The target was a RidA family protein from Pseudomonadota.

Target sequence: MSVSMPIERLGTGPRMSQVNVFGGETVYLAGQIAKAKAGASIREQTEEILANVDAHLASVGSSRERILQATILLADMKDFDEMNSVWDVWVPQGSTPARACYEAKLNRPALGVEVIIVAAR

Starting nanobody sequence: QVKLEESGGGLVQAGRSLRLSCAASEHFDKIYIMGWFRQAPGKERESVAVINIKGGIESYADSVKGRFTISRDNAKKTLYLQMNSLKPEDTAVYYCAASEANWGYGLSWGQGTQVTVSS

The predicted pose of the binder on its target:
Amino acid sequence: MSVSMPIERLGTGPRMSQVNVFGGETVYLAGQIAKAKAGASIREQTEEILANVDAHLASVGSSRERILQATILLADMKDFDEMNSVWDVWVPQGSTPARACYEAKLNRPALGVEVIIVAAR
Amino acid sequence: QVKLEESGGGLVQAGRSLRLSCAASEHFDKIYIMGWFRQAPGKERESVAVINIKGGIESYADSVKGRFTISRDNAKKTLYLQMNSLKPEDTAVYYCAASEANWGYGLSWGQGTQVTVSS
Repeated sequence: MSVSMPIERLGTGPRMSQVNVFGGETVYLAGQIAKAKAGASIREQTEEILANVDAHLASVGSSRERILQATILLADMKDFDEMNSVWDVWVPQGSTPARACYEAKLNRPALGVEVIIVAAR
Repeated sequence: QVKLEESGGGLVQAGRSLRLSCAASEHFDKIYIMGWFRQAPGKERESVAVINIKGGIESYADSVKGRFTISRDNAKKTLYLQMNSLKPEDTAVYYCAASEANWGYGLSWGQGTQVTVSS
């Protein structure tokens, strides 16, 4: 008897996978950061990140309405309101995730925002 | 990193069709997600259609289901969006996007192609 639920992996490289789906139901995204907008404003970085989230969730049949947990890392908490100005427009009212936001030193100076997502499928 | 170039946009009457193309010039074999997004003036960029290359899953925005079809041609390294029964509210700049395993972090975007649907 298999006692483990299946794990589906997308975008698997030697260090990490971009999307993991556990048991056909629970979606884990790699940490999302801006690529094209690295070094740009917090608004622009957040916009790119949330578009990335939409694309990765859609790739496994999920959506922003299905997000269970969101963790937002800011390089500087002074950027809290600017990040929220984008988030508050994007997040589906009535289906908001369990959210945490706190300060962390991100792995490159150009990055001001990173978003970690767990979602239902 | 993958390079993306969109084409096929233009001015079209409501009820007609257009086919958008997105040529990927490098690293096509490493792409695991491709999709089309659009941005109308004064609005947020929204997902239109996304394809999971490995699993073959196609996802569509509710506003385009039944009218738009995403597809790919691996030999030509090209993503397509067939847009049928076009409406004025489909007017937007359409962007191709892709994610590749080696880069690991975000989407690569094309420059966009304008689609304008007139009454």

All structures and binding effects described here were predicted by computer, and none was measured at the bench.

## Design 1: Positions 33, 52 and 103

The first design changed the binder's Ile33 to Leu, Asn52 to Ser and Trp103 to Tyr (numbered sequentially along the chain). On the target, Ile33 had touched His56 and Ser59, the asparagine had touched Leu10 and hydrogen-bonded to Ser59's backbone, and Trp103 had grazed Lys35.

The edits were predicted to weaken binding, so the starting nanobody remained the incumbent, the best design so far. No reliable pose emerged to explain why.

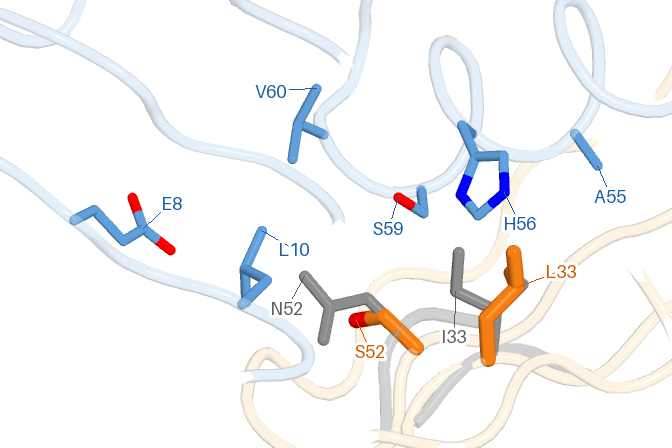
Ile33 to Leu and Asn52 to Ser near target Leu10, His56 and Ser59, with old side chains gray, new ones orange and target residues blue. Here and below, any dashes link polar atoms that lie close in one sampled model; the discussion ignores those that don't recur across predictions.

## Design 2: Positions 52, 99 and 107

Next came binder Asn52 to Tyr, Ser99 to Phe and Leu107 to Val. The old residues had, respectively, engaged target Leu10 and Ser59, brushed His56, and rested on target Asn52 and Ala55.

Predicted binding weakened. Without a dependable pose, no single edit could be blamed.

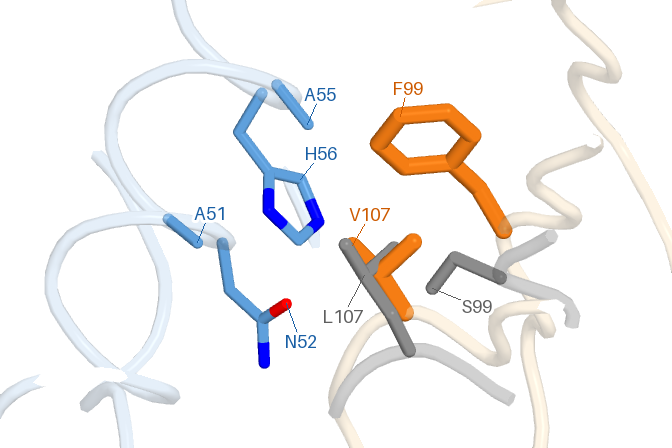
Leu107 to Val and Ser99 to Phe beside target Asn52, Ala55 and His56.

## Design 3: Position 99

The sole edit was Ser99 to Met in the binder's CDR3 loop, where serine had scarcely reached target His56.

This was predicted to strengthen binding, and the design became the incumbent. Methionine packed against Asn52 and His56 on a target helix, its long, flexible side chain probably filling space that serine left empty.

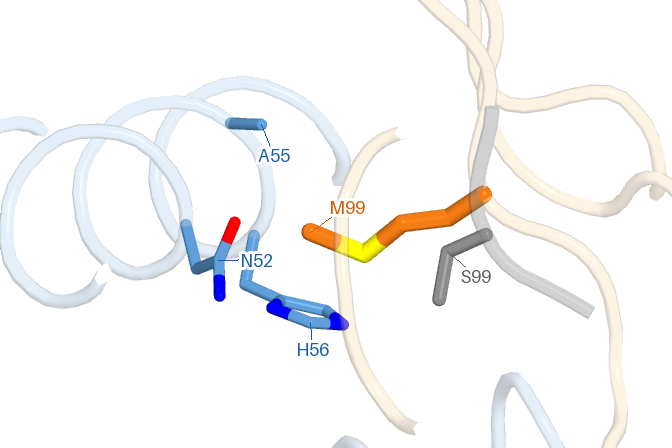
Ser99 to Met beside target Asn52, Ala55 and His56.

## Design 4: Positions 57, 103 and 106

This design combined Ile57 to Asp, Trp103 to Tyr and Gly106 to Thr. Ile57 had skimmed the target around Val60 and Arg121. Trp103 had lain against target Pro14, Arg15 and Met16, and Gly106 had grazed target Lys35, Glu48 and Asn52.

Predicted binding strengthened greatly, and all three edits were carried forward. Thr106 packed against target Lys35 and hydrogen-bonded to Glu48 and Asn52, while Asp57 and Tyr103 made no lasting contact. The binder's framework also gained contacts with target Val89 and Arg64. Threonine's fit to a polar patch seemed the likeliest cause, though it was not tested alone.

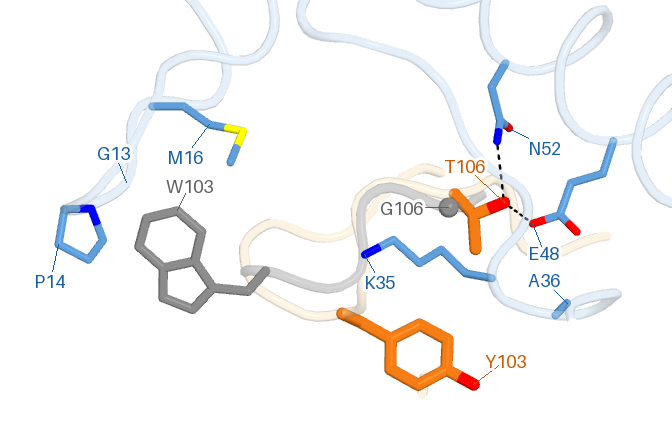
Gly106 to Thr and Trp103 to Tyr with target Pro14, Met16, Lys35, Glu48 and Asn52.

## Design 5: Position 50

Val50 to Trp enlarged a CDR2 residue that had sat against target Ala58 and Ser59.

Binding was predicted to stay about the same, and valine was kept. Tryptophan touched target Ala55 and Ala58, apparently trading one helix contact for another.

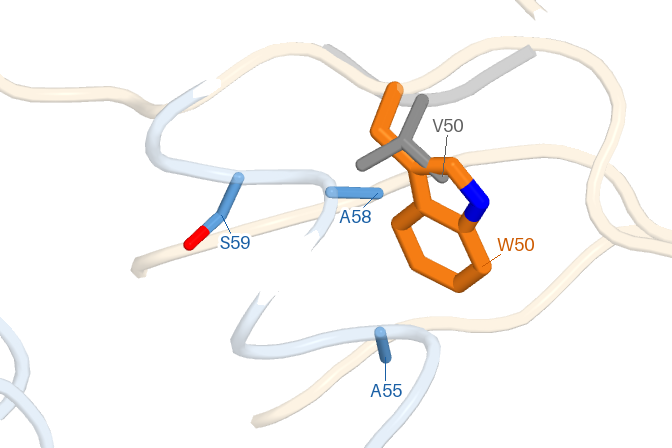
Val50 to Trp beside target Ala55, Ala58 and Ser59.

## Design 6: Positions 33 and 105

Ile33 to His was paired with Tyr105 to Asn. The isoleucine had contacted target His56 and Ser59, and the tyrosine target Gly11 and Gln18.

The pair was predicted to weaken binding sharply, and no credible pose was found. Both edits made packing residues more polar, which may have cost hydrophobic contact.

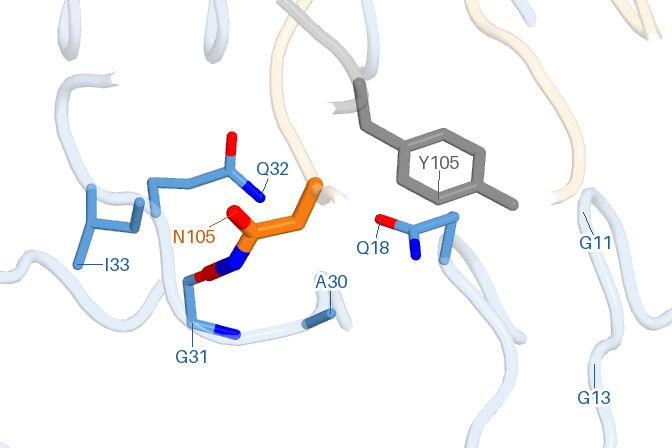
Tyr105 to Asn near target Gly11 and Gln18.

## Design 7: Position 107

Leu107 to Trp replaced a residue that had nestled against target Ala51 and Ala55 while its backbone hydrogen-bonded to target Asn52.

Much weaker binding was predicted, with no trustworthy pose. Small alanines let a partner approach a helix closely, perhaps leaving too little room for tryptophan.

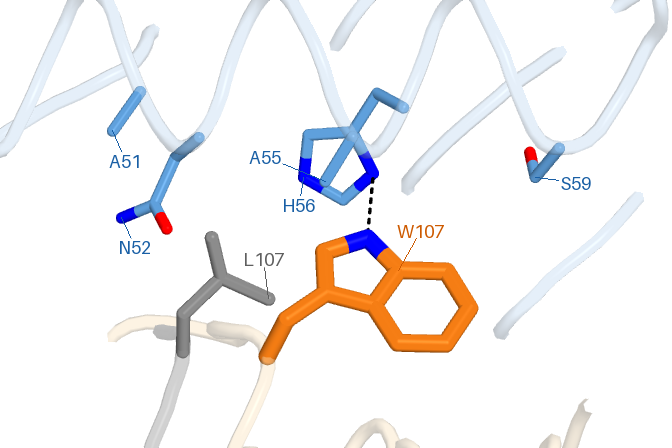
Leu107 to Trp beside target Ala51, Asn52 and Ala55.

## Design 8: Positions 32, 104 and 106

The edits were Tyr32 to Phe, Gly104 to Leu and Thr106 to Ser. Tyr32 had touched target Leu10 and Gly11 and hydrogen-bonded to His56. Gly104 had brushed target Lys35, part of Thr106's polar patch.

Together they were predicted to weaken binding. Phe32 still packed but lacked the hydrogen bond. Ser106 kept its hydrogen bonds but lost target Lys35, which Leu104 now touched. The missing tyrosine hydroxyl or threonine methyl may have mattered.

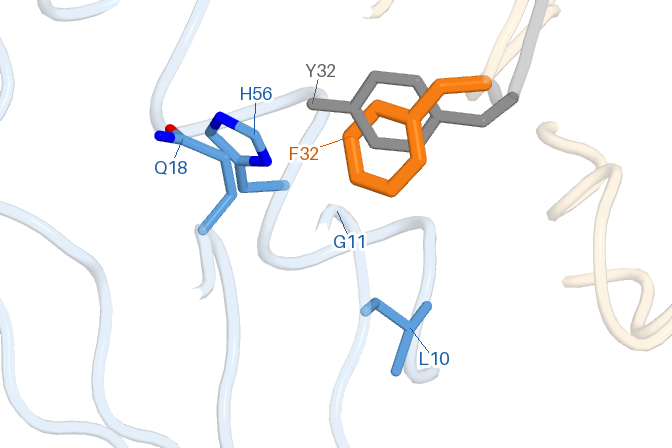
Tyr32 to Phe among target Leu10, Gly11, Gln18 and His56.

## Design 9: Positions 59, 105 and 106

Binder Ser59 to His came with Tyr105 to Arg and Thr106 to Ile. The serine had hydrogen-bonded to target Ala58's backbone, the tyrosine had covered target Gly11 and Gln18, and the threonine had occupied the polar patch.

Predicted binding fell steeply, and the pose was uncertain. One possible contributor was that isoleucine's side chain cannot form threonine's hydrogen bonds.

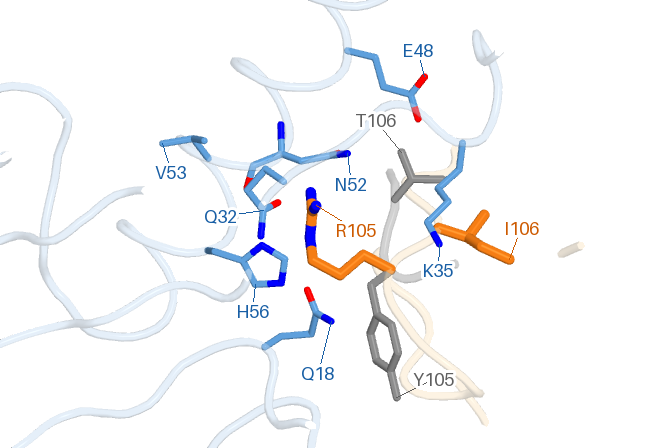
Tyr105 to Arg and Thr106 to Ile, overlaid on the incumbent's pose, near target Gln18, Lys35, Glu48 and Asn52.

## Design 10: Positions 33, 57 and 59

This design changed binder Ile33 to Leu, Asp57 to Arg and Ser59 to Tyr. Ile33 had touched target His56 and Ser59, Asp57 had lacked a steady partner, and the binder's serine had bonded to target Ala58.

Predicted binding was essentially unchanged, so the incumbent stayed. Leu33 met target Ala55, and Tyr59 exchanged the hydrogen bond for packing against target Ala58 and Gly61. Arg57 sat near target Arg121, where repulsion may have offset any gain.

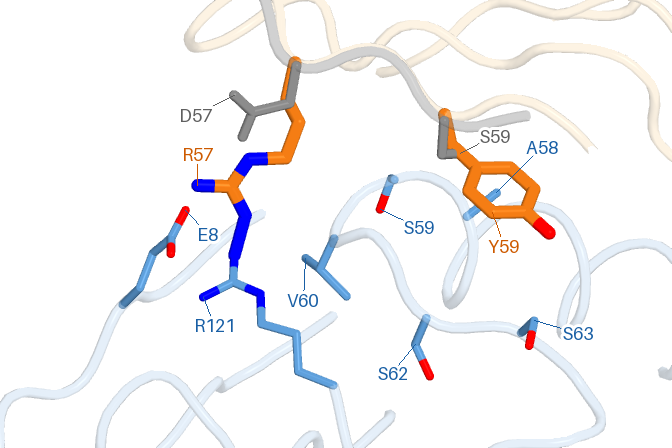
Ser59 to Tyr and Asp57 to Arg near target Ala58, Val60 and Arg121.

## Design 11: Positions 99 and 104

Met99 to Val shortened the side chain lying against target Asn52 and His56, while Gly104 to Glu added charge where glycine had grazed target Lys35.

The combination was predicted to weaken binding greatly. Glu104 formed a salt bridge with that lysine, but Val99 reached only His56. An added charge pair apparently could not replace methionine's reach, though neither edit was isolated.

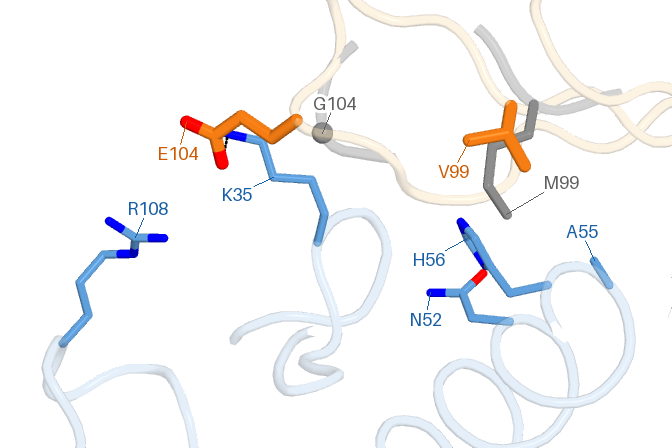
Met99 to Val and Gly104 to Glu with target Lys35, Asn52 and His56.

## Design 12: Positions 52 and 104

Binder Asn52 to Ser and Gly104 to Asp altered residues that had touched target Leu10 and, faintly, Lys35.

The prediction was weaker binding. Ser52 held no consistent contact, Asp104 leaned on target Lys35, and the unedited Thr106 lost its hydrogen bonds. Either the shorter residue at 52 or a disturbed CDR3 could have been responsible.

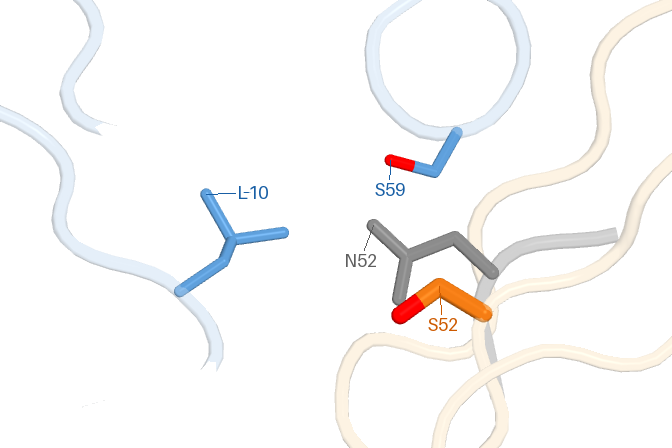
Binder Asn52 to Ser beside target Leu10 and Ser59.

## Design 13: Positions 32 and 99

Tyr32 to Phe was joined by Met99 to Phe. The tyrosine had hydrogen-bonded to target His56, and the methionine had packed against target Asn52 and His56.

Binding was predicted to weaken severely, and no convincing pose remained. Beyond the lost hydroxyl, a rigid ring may have fitted poorly where methionine could bend.

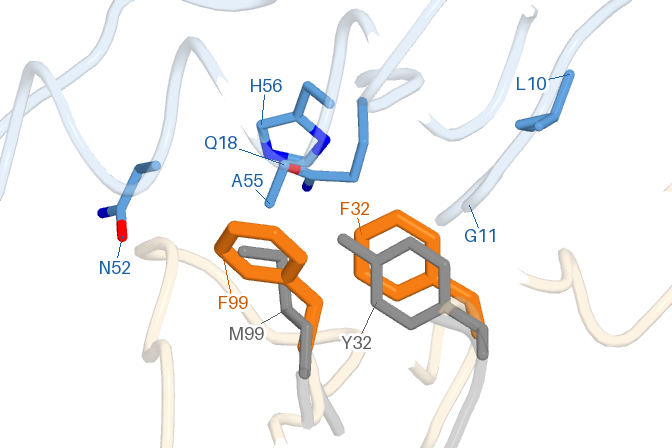
Tyr32 to Phe and Met99 to Phe near target Leu10, Asn52 and His56.

## Design 14: Positions 32, 104 and 106

Here the edits were Tyr32 to Trp, Gly104 to Phe and Thr106 to Ile. Tyr32 had engaged target Leu10, Gly11 and His56, Gly104 had skimmed target Lys35, and Thr106 had bonded to target Glu48 and Asn52.

This design was predicted to bind far more weakly. It could not be placed reliably, so crowding and lost hydrogen bonds were only plausible explanations.

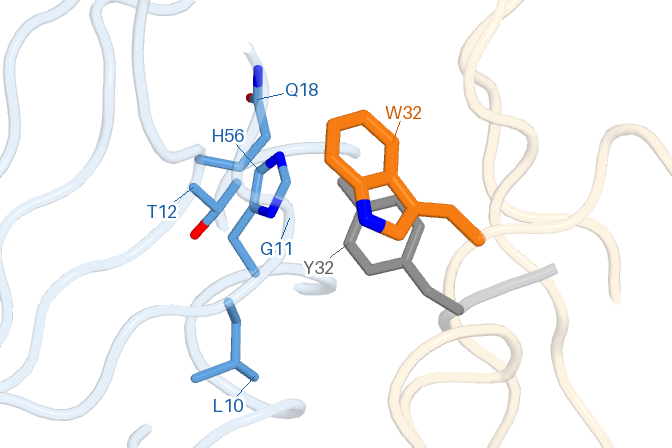
Tyr32 to Trp among target Leu10, Gly11, Gln18 and His56.

## Design 15: Positions 33 and 105

Ile33 to Val and Tyr105 to Gly trimmed residues that had contacted target His56 and Ser59, and target Gly11 and Gln18, respectively.

The trimming was predicted to weaken binding. Val33 retained only target Ser59, and Gly105 made merely glancing contacts, suggesting that the removed bulk had been useful.

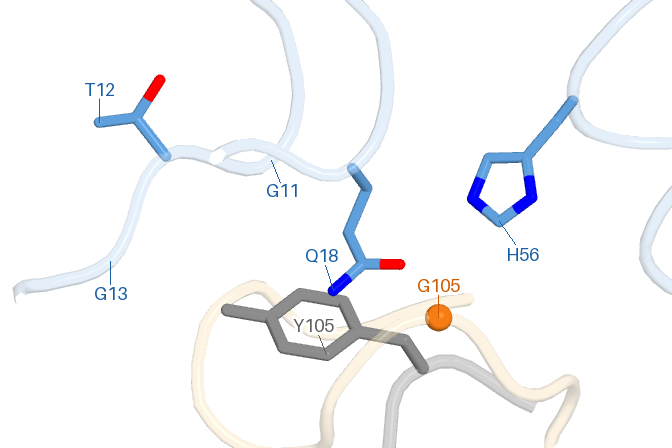
Tyr105 to Gly near target Gly11, Gln18 and His56.

## Design 16: Positions 33 and 57

Ile33 to Leu was combined with Asp57 to Ile. Ile33 had rested on target His56 and Ser59, while Asp57 had made no stable contact.

Stronger binding was predicted, making this the incumbent. Leu33 packed against target Ala55, and Ile57, the starting residue restored, against target Val60. Leu33 had brought no net gain alongside Arg57 and Tyr59, so its value may have depended on its neighbors, or the hydrophobic contact at 57 may have mattered more.

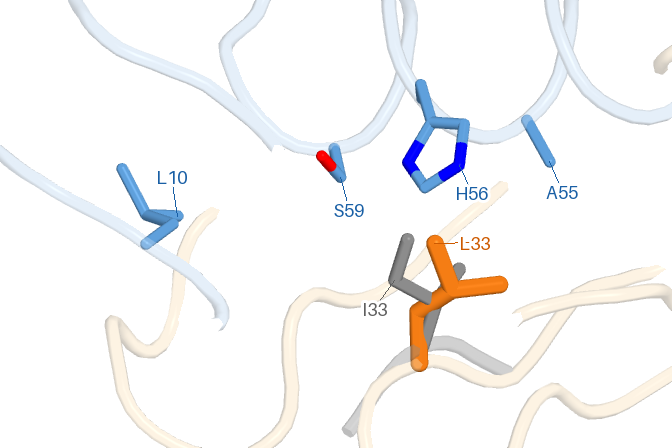
Ile33 to Leu beside target Ala55, His56 and Ser59.

## Design 17: Position 107

Leu107 to Phe placed a ring where leucine had met target Ala51 and Ala55.

That edit alone was predicted to weaken binding drastically, leaving no reliable pose. As with tryptophan, the site seemed too tight for an aromatic side chain.

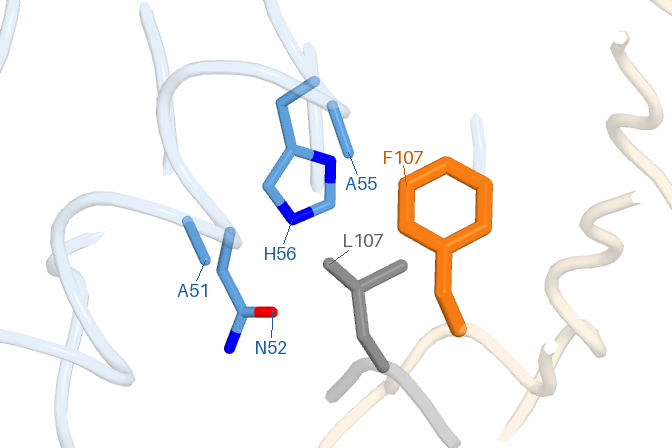
Leu107 to Phe beside target Ala51, Asn52 and Ala55.

## Design 18: Positions 50, 52 and 106

This design changed binder Val50 to Ala, Asn52 to Pro and Thr106 to Gly. The valine had touched target Ala58 and Ser59, the asparagine had bonded to that serine's backbone, and the threonine had held target Lys35, Glu48 and Asn52.

Predicted binding weakened greatly, and the pose was unresolved. Each edit removed groups that had contacted the target, so the losses may have added up.

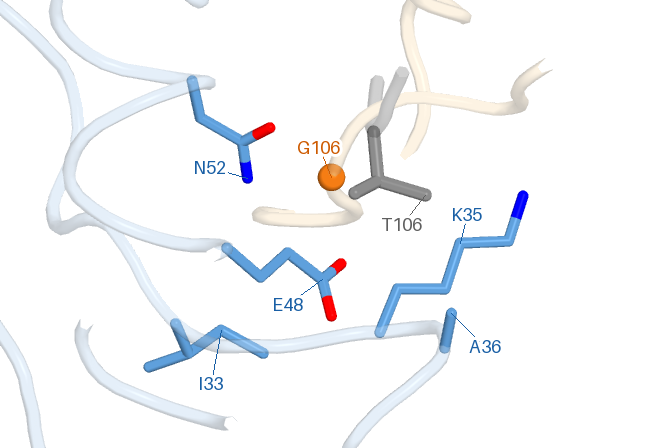
Thr106 to Gly near target Lys35, Glu48 and Asn52.

## The best design and what the target favored

Design 16 was the best overall, predicted to bind far more strongly than the start, with a confidently modelled interface. It carried Ile33 to Leu, Ser99 to Met, Trp103 to Tyr and Gly106 to Thr.

Final sequence: QVKLEESGGGLVQAGRSLRLSCAASEHFDKIYLMGWFRQAPGKERESVAVINIKGGIESYADSVKGRFTISRDNAKKTLYLQMNSLKPEDTAVYYCAAMEANYGYTLSWGQGTQVTVSS

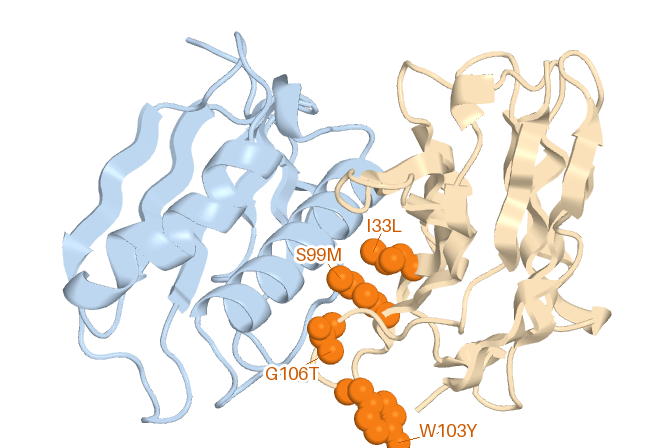
The final complex, with the target pale blue, the binder pale orange and side chains that differ from the start as orange spheres.

The predictions favored a close fit along the target helix from Glu48 to Ser59. In the binder, single edits supported a long, flexible methionine at 99 and leucine over aromatics at 107. Combined edits pointed to threonine at 106, for the polar patch of target Lys35, Glu48 and Asn52, and to tyrosines at 32 and 105, covering target Leu10, Gly11 and Gln18.

Around that core, the favored binder had aliphatic residues at 33, 50 and 57, although 50 tolerated tryptophan. Its Asn52 and Ser59 hydrogen-bonded to the target's backbone.

The predictions argued against rings at 107 and, less directly, against valine or phenylalanine at 99, replacing Tyr32 or Tyr105, and giving up Thr106. Every design that enlarged Gly104 also fared worse, even one that gained a salt bridge.